Engineering a minibinder against a Barnesiella helix-turn-helix protein

The target is a helix-turn-helix domain-containing protein from Barnesiella: MTIMTIEELSKKACEIRKKKGLSQYNIWKQGMNFGTVIAIESGKNVNLNNFLKYCEIVGIDVTLEEKE

The starting design is an 83-residue minibinder: GIVKNTLRRRVKSKDGKEIVVEFTFEYDPGKKIKEKDLEKVGESLFPTLLKLPELVDDKKEIKEVSKDFDNFLKSLEKIPEAQ

Predicted starting complex, target first:
Amino acid sequence: MTIMTIEELSKKACEIRKKKGLSQYNIWKQGMNFGTVIAIESGKNVNLNNFLKYCEIVGIDVTLEEKE
Amino acid sequence: GIVKNTLRRRVKSKDGKEIVVEFTFEYDPGKKIKEKDLEKVGESLFPTLLKLPELVDDKKEIKEVSKDFDNFLKSLEKIPEAQ
Repeated sequence: MTIMTIEELSKKACEIRKKKGLSQYNIWKQGMNFGTVIAIESGKNVNLNNFLKYCEIVGIDVTLEEKE
Repeated sequence: GIVKNTLRRRVKSKDGKEIVVEFTFEYDPGKKIKEKDLEKVGESLFPTLLKLPELVDDKKEIKEVSKDFDNFLKSLEKIPEAQ
């Protein structure tokens, strides 16, 4: 069983942004302030609602799965 | 002539010294500013913001610089020839 930290999630999300060719400017243009983008991509002081908005802009599906 | 839009913010470093964060965008008001140019400006600002926590302890000052960067880029988008 693997538990991902917010830092690991942020790193993966940033890698996906880069793979899709989206710049940080593109994220900002969609309504996310520079400070928020920086916080998310650094994995520090990440607000969950902001992380979910970042994922929406980048095109990352976030789902919850029941553990057994 | 050439118009200069300058972002300048003074912050106190961890050493107690004053650091000046400065960025200038120059444009000819008779020419269109391309979206690609604005993208490059935004991309050049991010590394500076990433480095600030290494230089500045005060989280409020870091937030103020971030806000200044947001406002700076928004002001460039409002220039009538920036399309």

All structures and binding outcomes here are computed predictions, untested by experiment.

The first candidate, F69V+D70M+E77Q, is predicted to harm binding. It removes an aromatic ring and two negative charges from the binder's second helix. Neither it nor the starting design has a reliable placement on the target, so contacts cannot explain the difference. The starting design remains the template, the best design so far, from which each candidate is made.

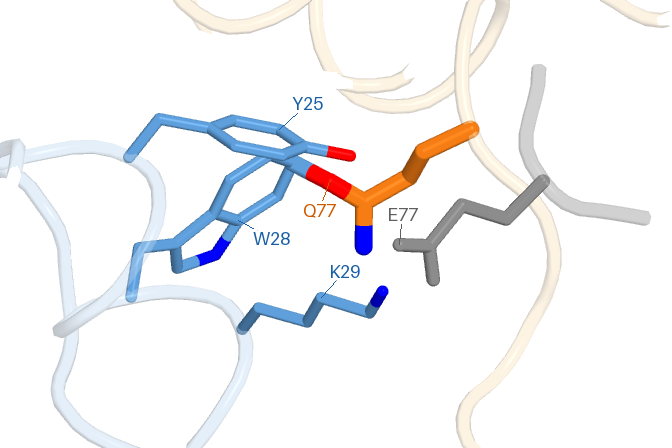
E77Q is shown with target Tyr25, Trp28 and Lys29, with the old side chain gray, the new one orange and target residues blue. These views use one predicted model apiece and draw its polar contacts as dashes; some don't hold up in repeat predictions, and the text doesn't count them.

Next, E35D+F46K+E77V lowers predicted binding. It shortens one acid, exchanges a ring for a positive charge and turns another acid into valine. The binding geometry is again uncertain and offers no explanation.

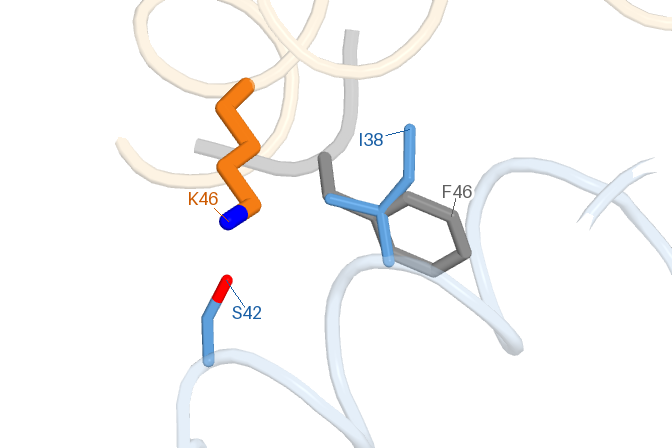
F46K is shown with target Ile38 and Ser42, the old binder superimposed on the new pose.

Relative to the template, E43D+L50K+S66A greatly strengthens the modelled association, and a well-defined complex appears. In the binder's first helix, Asp43 hydrogen-bonds to the backbone of target Tyr25, and Lys50 rests against target Ile38. In the second, Ala66 grazes target Phe34. The shorter acid may suit the distance to that backbone, although no replacement can be credited alone. This candidate becomes the template.

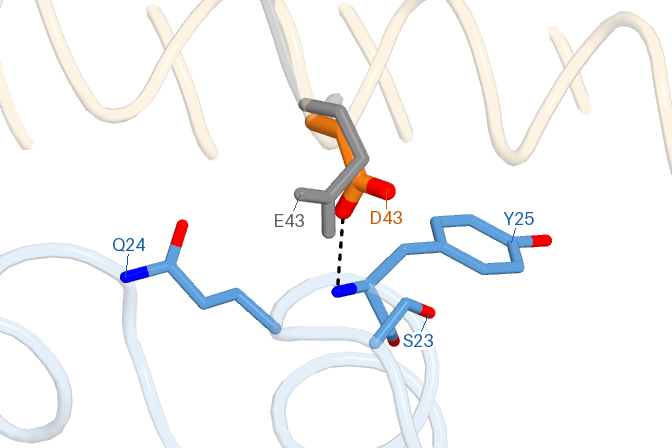
E43D is shown with target Ser23, Gln24 and Tyr25.

When F46W+K50W is introduced, predicted binding is severely weakened. In the template, Phe46 nestles among target Gln24, Phe34, Val37 and Ile38, a largely hydrophobic patch whose Ile38 also meets binder Lys50. The candidate has no dependable placement, perhaps because two tryptophans a helical turn apart crowd this surface.

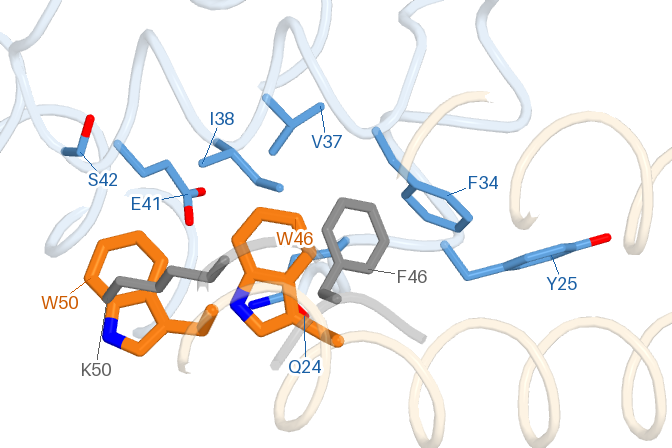
F46W+K50W is shown with target Gln24, Phe34, Val37, Ile38 and Glu41.

The effect of D43S+F46Y on computed binding is strongly negative, and the complex becomes uncertain. Serine may be too short to reach the backbone of target Tyr25 as Asp43 does, while tyrosine brings a hydroxyl to a mostly nonpolar patch. Either could be responsible.

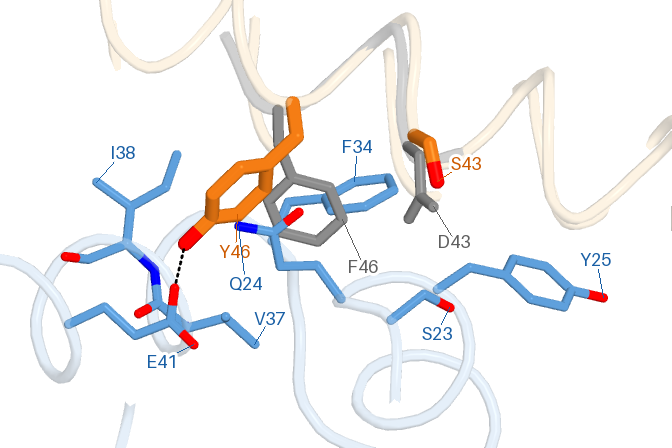
D43S+F46Y is shown with target Gln24, Tyr25, Phe34, Val37 and Ile38.

With L38Y+E39V+F69R, expected affinity worsens sharply. The template's Leu38 and Glu39 both lie against target Tyr25, Glu39 also hydrogen-bonds to target Ser23, and Phe69 meets target Phe34. Valine cannot supply that bond, and arginine puts charge where two aromatic residues meet. Both plausibly contribute to the loss of a defined complex.

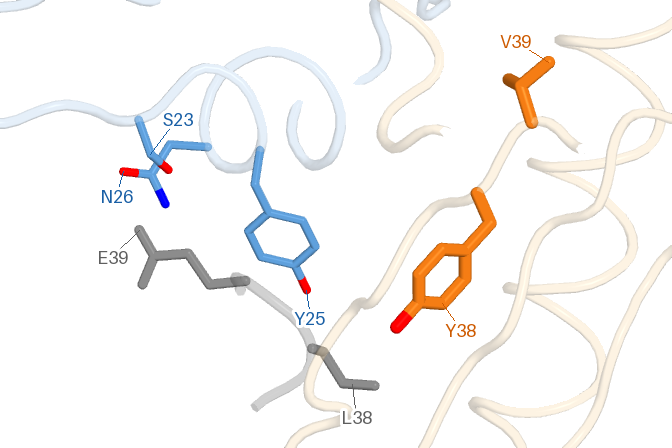
L38Y+E39V is shown with target Ser23, Tyr25 and Asn26, the candidate superimposed on the template's pose.

For binding to the target, F46V+D70Q is predicted to be very harmful. The template's Asp70 hydrogen-bonds to target Trp28 and to the backbone of target Phe34, while also touching target Asn33. The longer, neutral glutamine may fit this arrangement poorly, and valine offers less surface than Phe46. The candidate's own contacts cannot be assigned reliably.

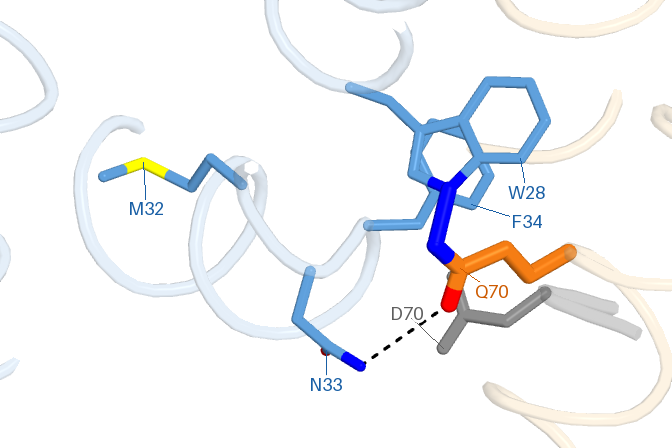
D70Q is shown with target Trp28, Met32, Asn33 and Phe34.

In the next candidate, E39Y+E77Y greatly lowers predicted binding, leaving no convincing placement. The template's Glu77 forms a salt bridge with target Lys29, hydrogen-bonds to target Tyr25 and leans on target Trp28. Bulky, uncharged tyrosines probably reproduce neither this network nor the bond from Glu39 to target Ser23.

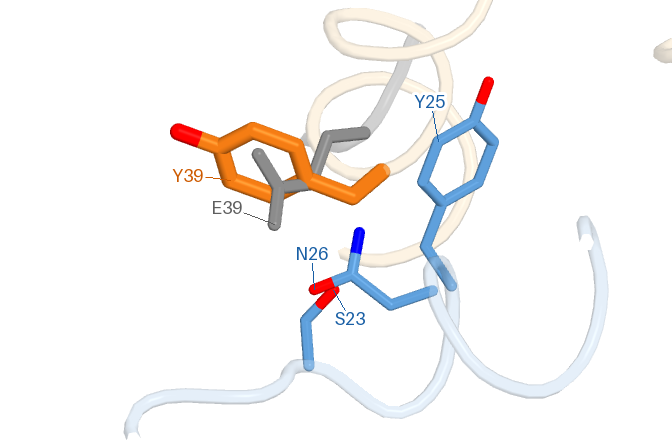
E39Y is shown with target Ser23, Tyr25 and Asn26, the candidate superimposed on the template's pose.

Relative to the template, L38V+D70L weakens the modelled association, although the complex stays defined. Val38 still touches target Tyr25. Leu70 gives up the aspartate's hydrogen bonds and lies instead against target Tyr25, Trp28 and Lys29. Binder Glu35 loses its hold on target Tyr25 and Lys29, while binder Asp43 gains contact with target Ser23 and Gln24, and binder Leu45 with target Trp28. The interface appears to shift, with new packing that does not repay the lost polar bonds.

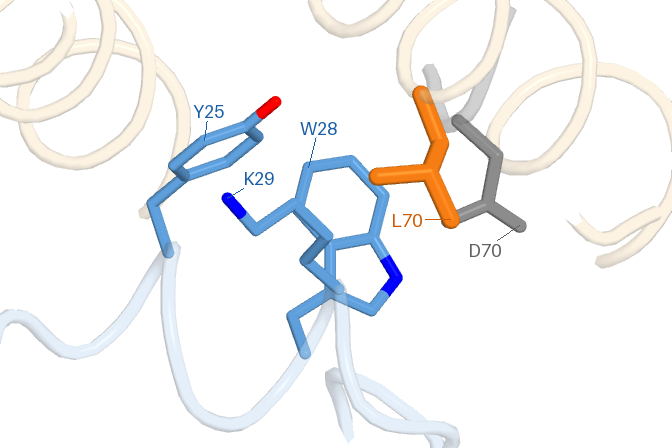
D70L is shown with target Tyr25, Trp28 and Lys29, the old binder superimposed on the new pose.

When L38I+E39S+F46L is introduced, predicted binding is much weakened and the binder's position becomes unclear. Positions 38 and 46 stay hydrophobic, but the branching changes beside target Tyr25 and the ring disappears beside target Phe34. Shape may matter at these sites, or serine may fall short of target Ser23, the partner of Glu39.

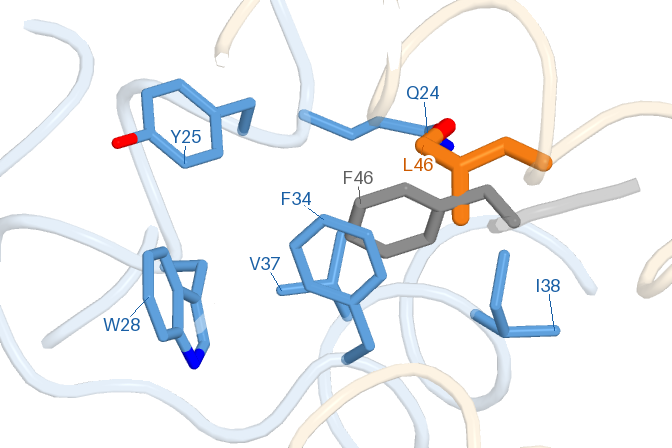
F46L is shown with target Gln24, Phe34, Val37 and Ile38.

The effect of E39W+F69Y on computed binding is strongly negative, with no trustworthy complex. A large indole replaces the carboxylate bonded to target Ser23, and the ring facing target Phe34 gains a hydroxyl. Every replacement of Glu39 so far accompanies a large loss, which suggests, without isolating it, a need for this acid.

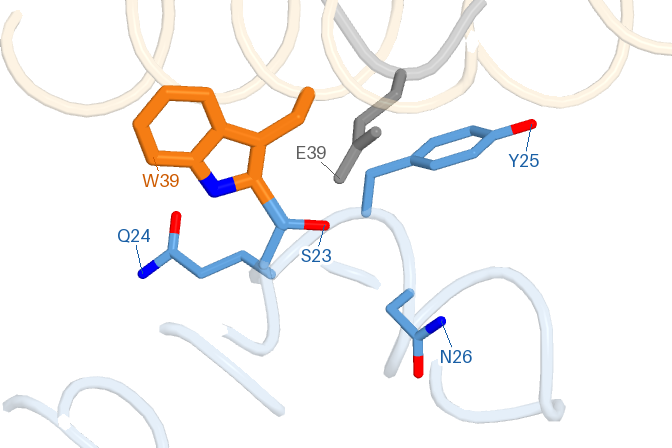
E39W is shown with target Ser23, Gln24, Tyr25 and Asn26.

With P53K+L73M, expected affinity improves. Pro53 has no consistent target contact, whereas Lys53 brushes target Ile38 and Ala39. Met73 keeps the leucine's partners, target Tyr25, Trp28 and Phe34. Flexible methionine may conform better to these rings, and removing proline may steady the first helix. Both replacements enter the template.

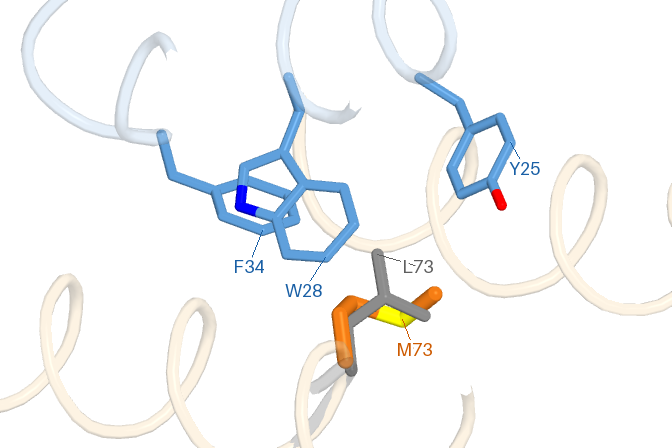
L73M is shown with target Tyr25, Trp28 and Phe34.

For binding to the target, L49A+K50F is predicted to be very harmful. Leu49 spans target Phe34 and Ile38, but alanine reaches only Ile38. Phe50 extends the lysine's contact with target Ile38 to Glu41 and Ser42, and binder Lys53 gains a hydrogen bond to that serine. However, binder Met73 parts from target Phe34, and binder Glu77 loses its bond to target Tyr25. Gains at the edge apparently cannot offset a looser center.

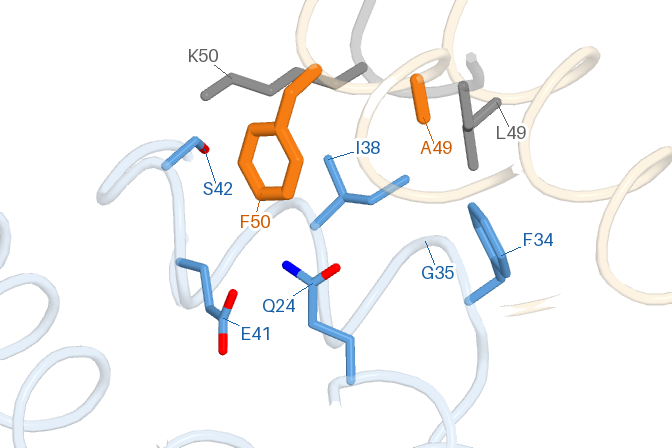
L49A+K50F is shown with target Phe34, Ile38, Glu41 and Ser42.

Next, F46I+L49M greatly lowers predicted binding. Ile46 retains target Gln24, Phe34 and Ile38 but misses Val37, while Met49 retains target Ile38 but misses Phe34. Both remain hydrophobic, so the likely fault is incomplete coverage of the patch.

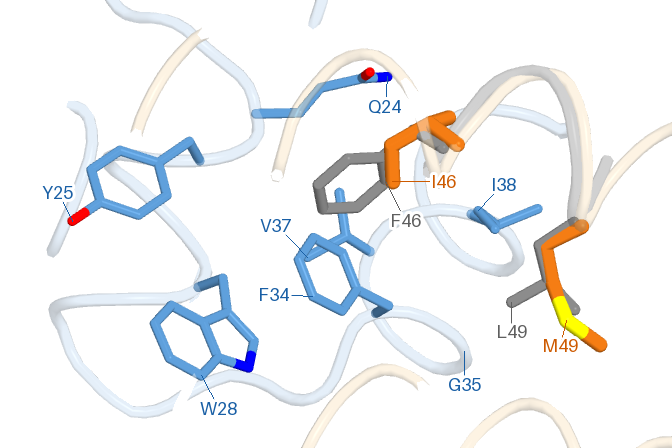
F46I+L49M is shown with target Gln24, Phe34, Val37 and Ile38.

Relative to the template, F46I+K74D+E77V severely weakens the modelled association. Ile46 again misses target Val37. Positions 74 and 77 still touch target Trp28, but valine forfeits the salt bridge to target Lys29 and the hydrogen bond to target Tyr25. Binder Asp70 also loses its packing against target Phe34. Losses on both helices probably contribute.

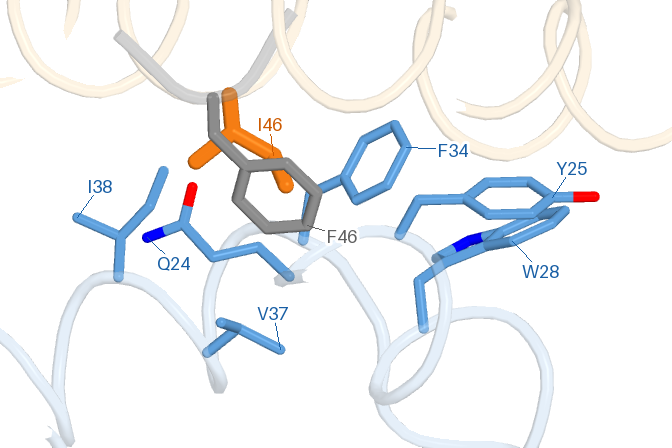
F46I is shown with target Gln24, Phe34, Val37 and Ile38.

When F46N+A66F is introduced, predicted binding is much weakened. Asn46 trades the ring's broad packing for a hydrogen bond to target Gln24. Phe66 covers target Gly35 and Ile38, where alanine only skims Gly35, and binder Leu45 also reaches that isoleucine. Meanwhile, binder Leu49 leaves target Phe34, and binder Glu35 loses its bond to target Tyr25. A ring at 66 seems a poor substitute for one at 46.

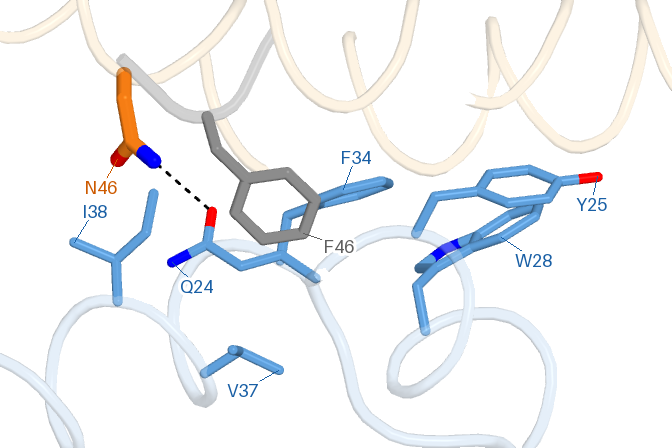
F46N is shown with target Gln24, Phe34, Val37 and Ile38.

The effect of P47A+K74N on computed binding is positive. Neither proline nor alanine at 47 holds a lasting target contact, and Asn74 lies against target Trp28 as the lysine does. Binder Phe46, however, now also reaches Trp28. Removing the neighboring proline may let the helix seat this ring better, although the two replacements are not tested separately. Both are kept.

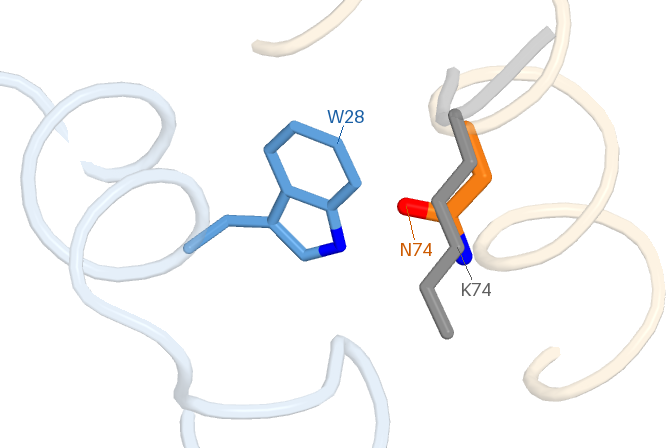
K74N is shown with target Trp28.

This candidate is the best overall, carrying E43D+P47A+L50K+P53K+S66A+L73M+K74N. Its interface is confidently modelled, and its predicted binding is far better than that of the starting design.

Its sequence is: GIVKNTLRRRVKSKDGKEIVVEFTFEYDPGKKIKEKDLEKVGDSLFATLKKLKELVDDKKEIKEVAKDFDNFMNSLEKIPEAQ

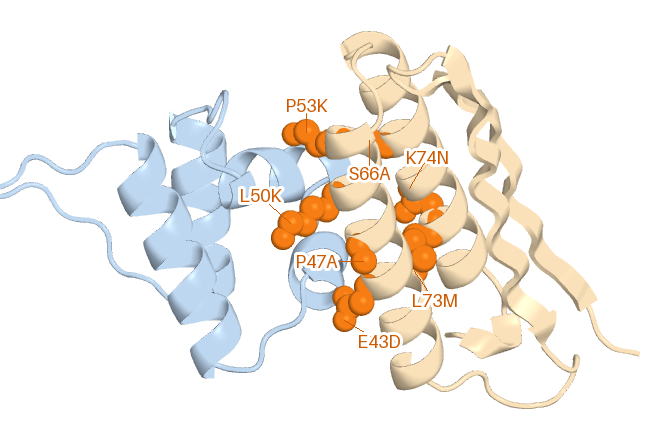
The final complex is shown with the target pale blue, the binder pale orange and side chains that differ from the start as orange spheres.

The predictions favor two binder helices that closely cover the target's exposed aromatic and aliphatic side chains. At the center, binder position 46 calls for phenylalanine, which reaches target Gln24, Trp28, Phe34, Val37 and Ile38. Binder Leu45, Leu49, Phe69 and Met73 complete the nonpolar surround of target Phe34, while binder Leu38 meets target Tyr25 and binder Lys53 meets target Ile38.

Around this core, the predictions favor acids of suitable length. Binder Glu35 and Glu77 each pair with target Lys29 and hydrogen-bond to target Tyr25, and binder Glu39 bonds to target Ser23. The binder's shorter Asp43 and Asp70 engage the target backbone at Tyr25 and Phe34 respectively, with Asp70 also bonding to target Trp28. Lysine and alanine in place of the first helix's prolines at 53 and 47 both accompany gains.

The changes to avoid, according to these models, are larger, aliphatic or polar substitutes for binder Phe46, residues at 49 that abandon target Phe34, neutral replacements for the bonded acids, and peripheral contacts gained at the core's expense. Because every candidate combines replacements, these preferences are inferences, best supported where the pattern recurs, as at binder positions 39, 46, 70 and 77.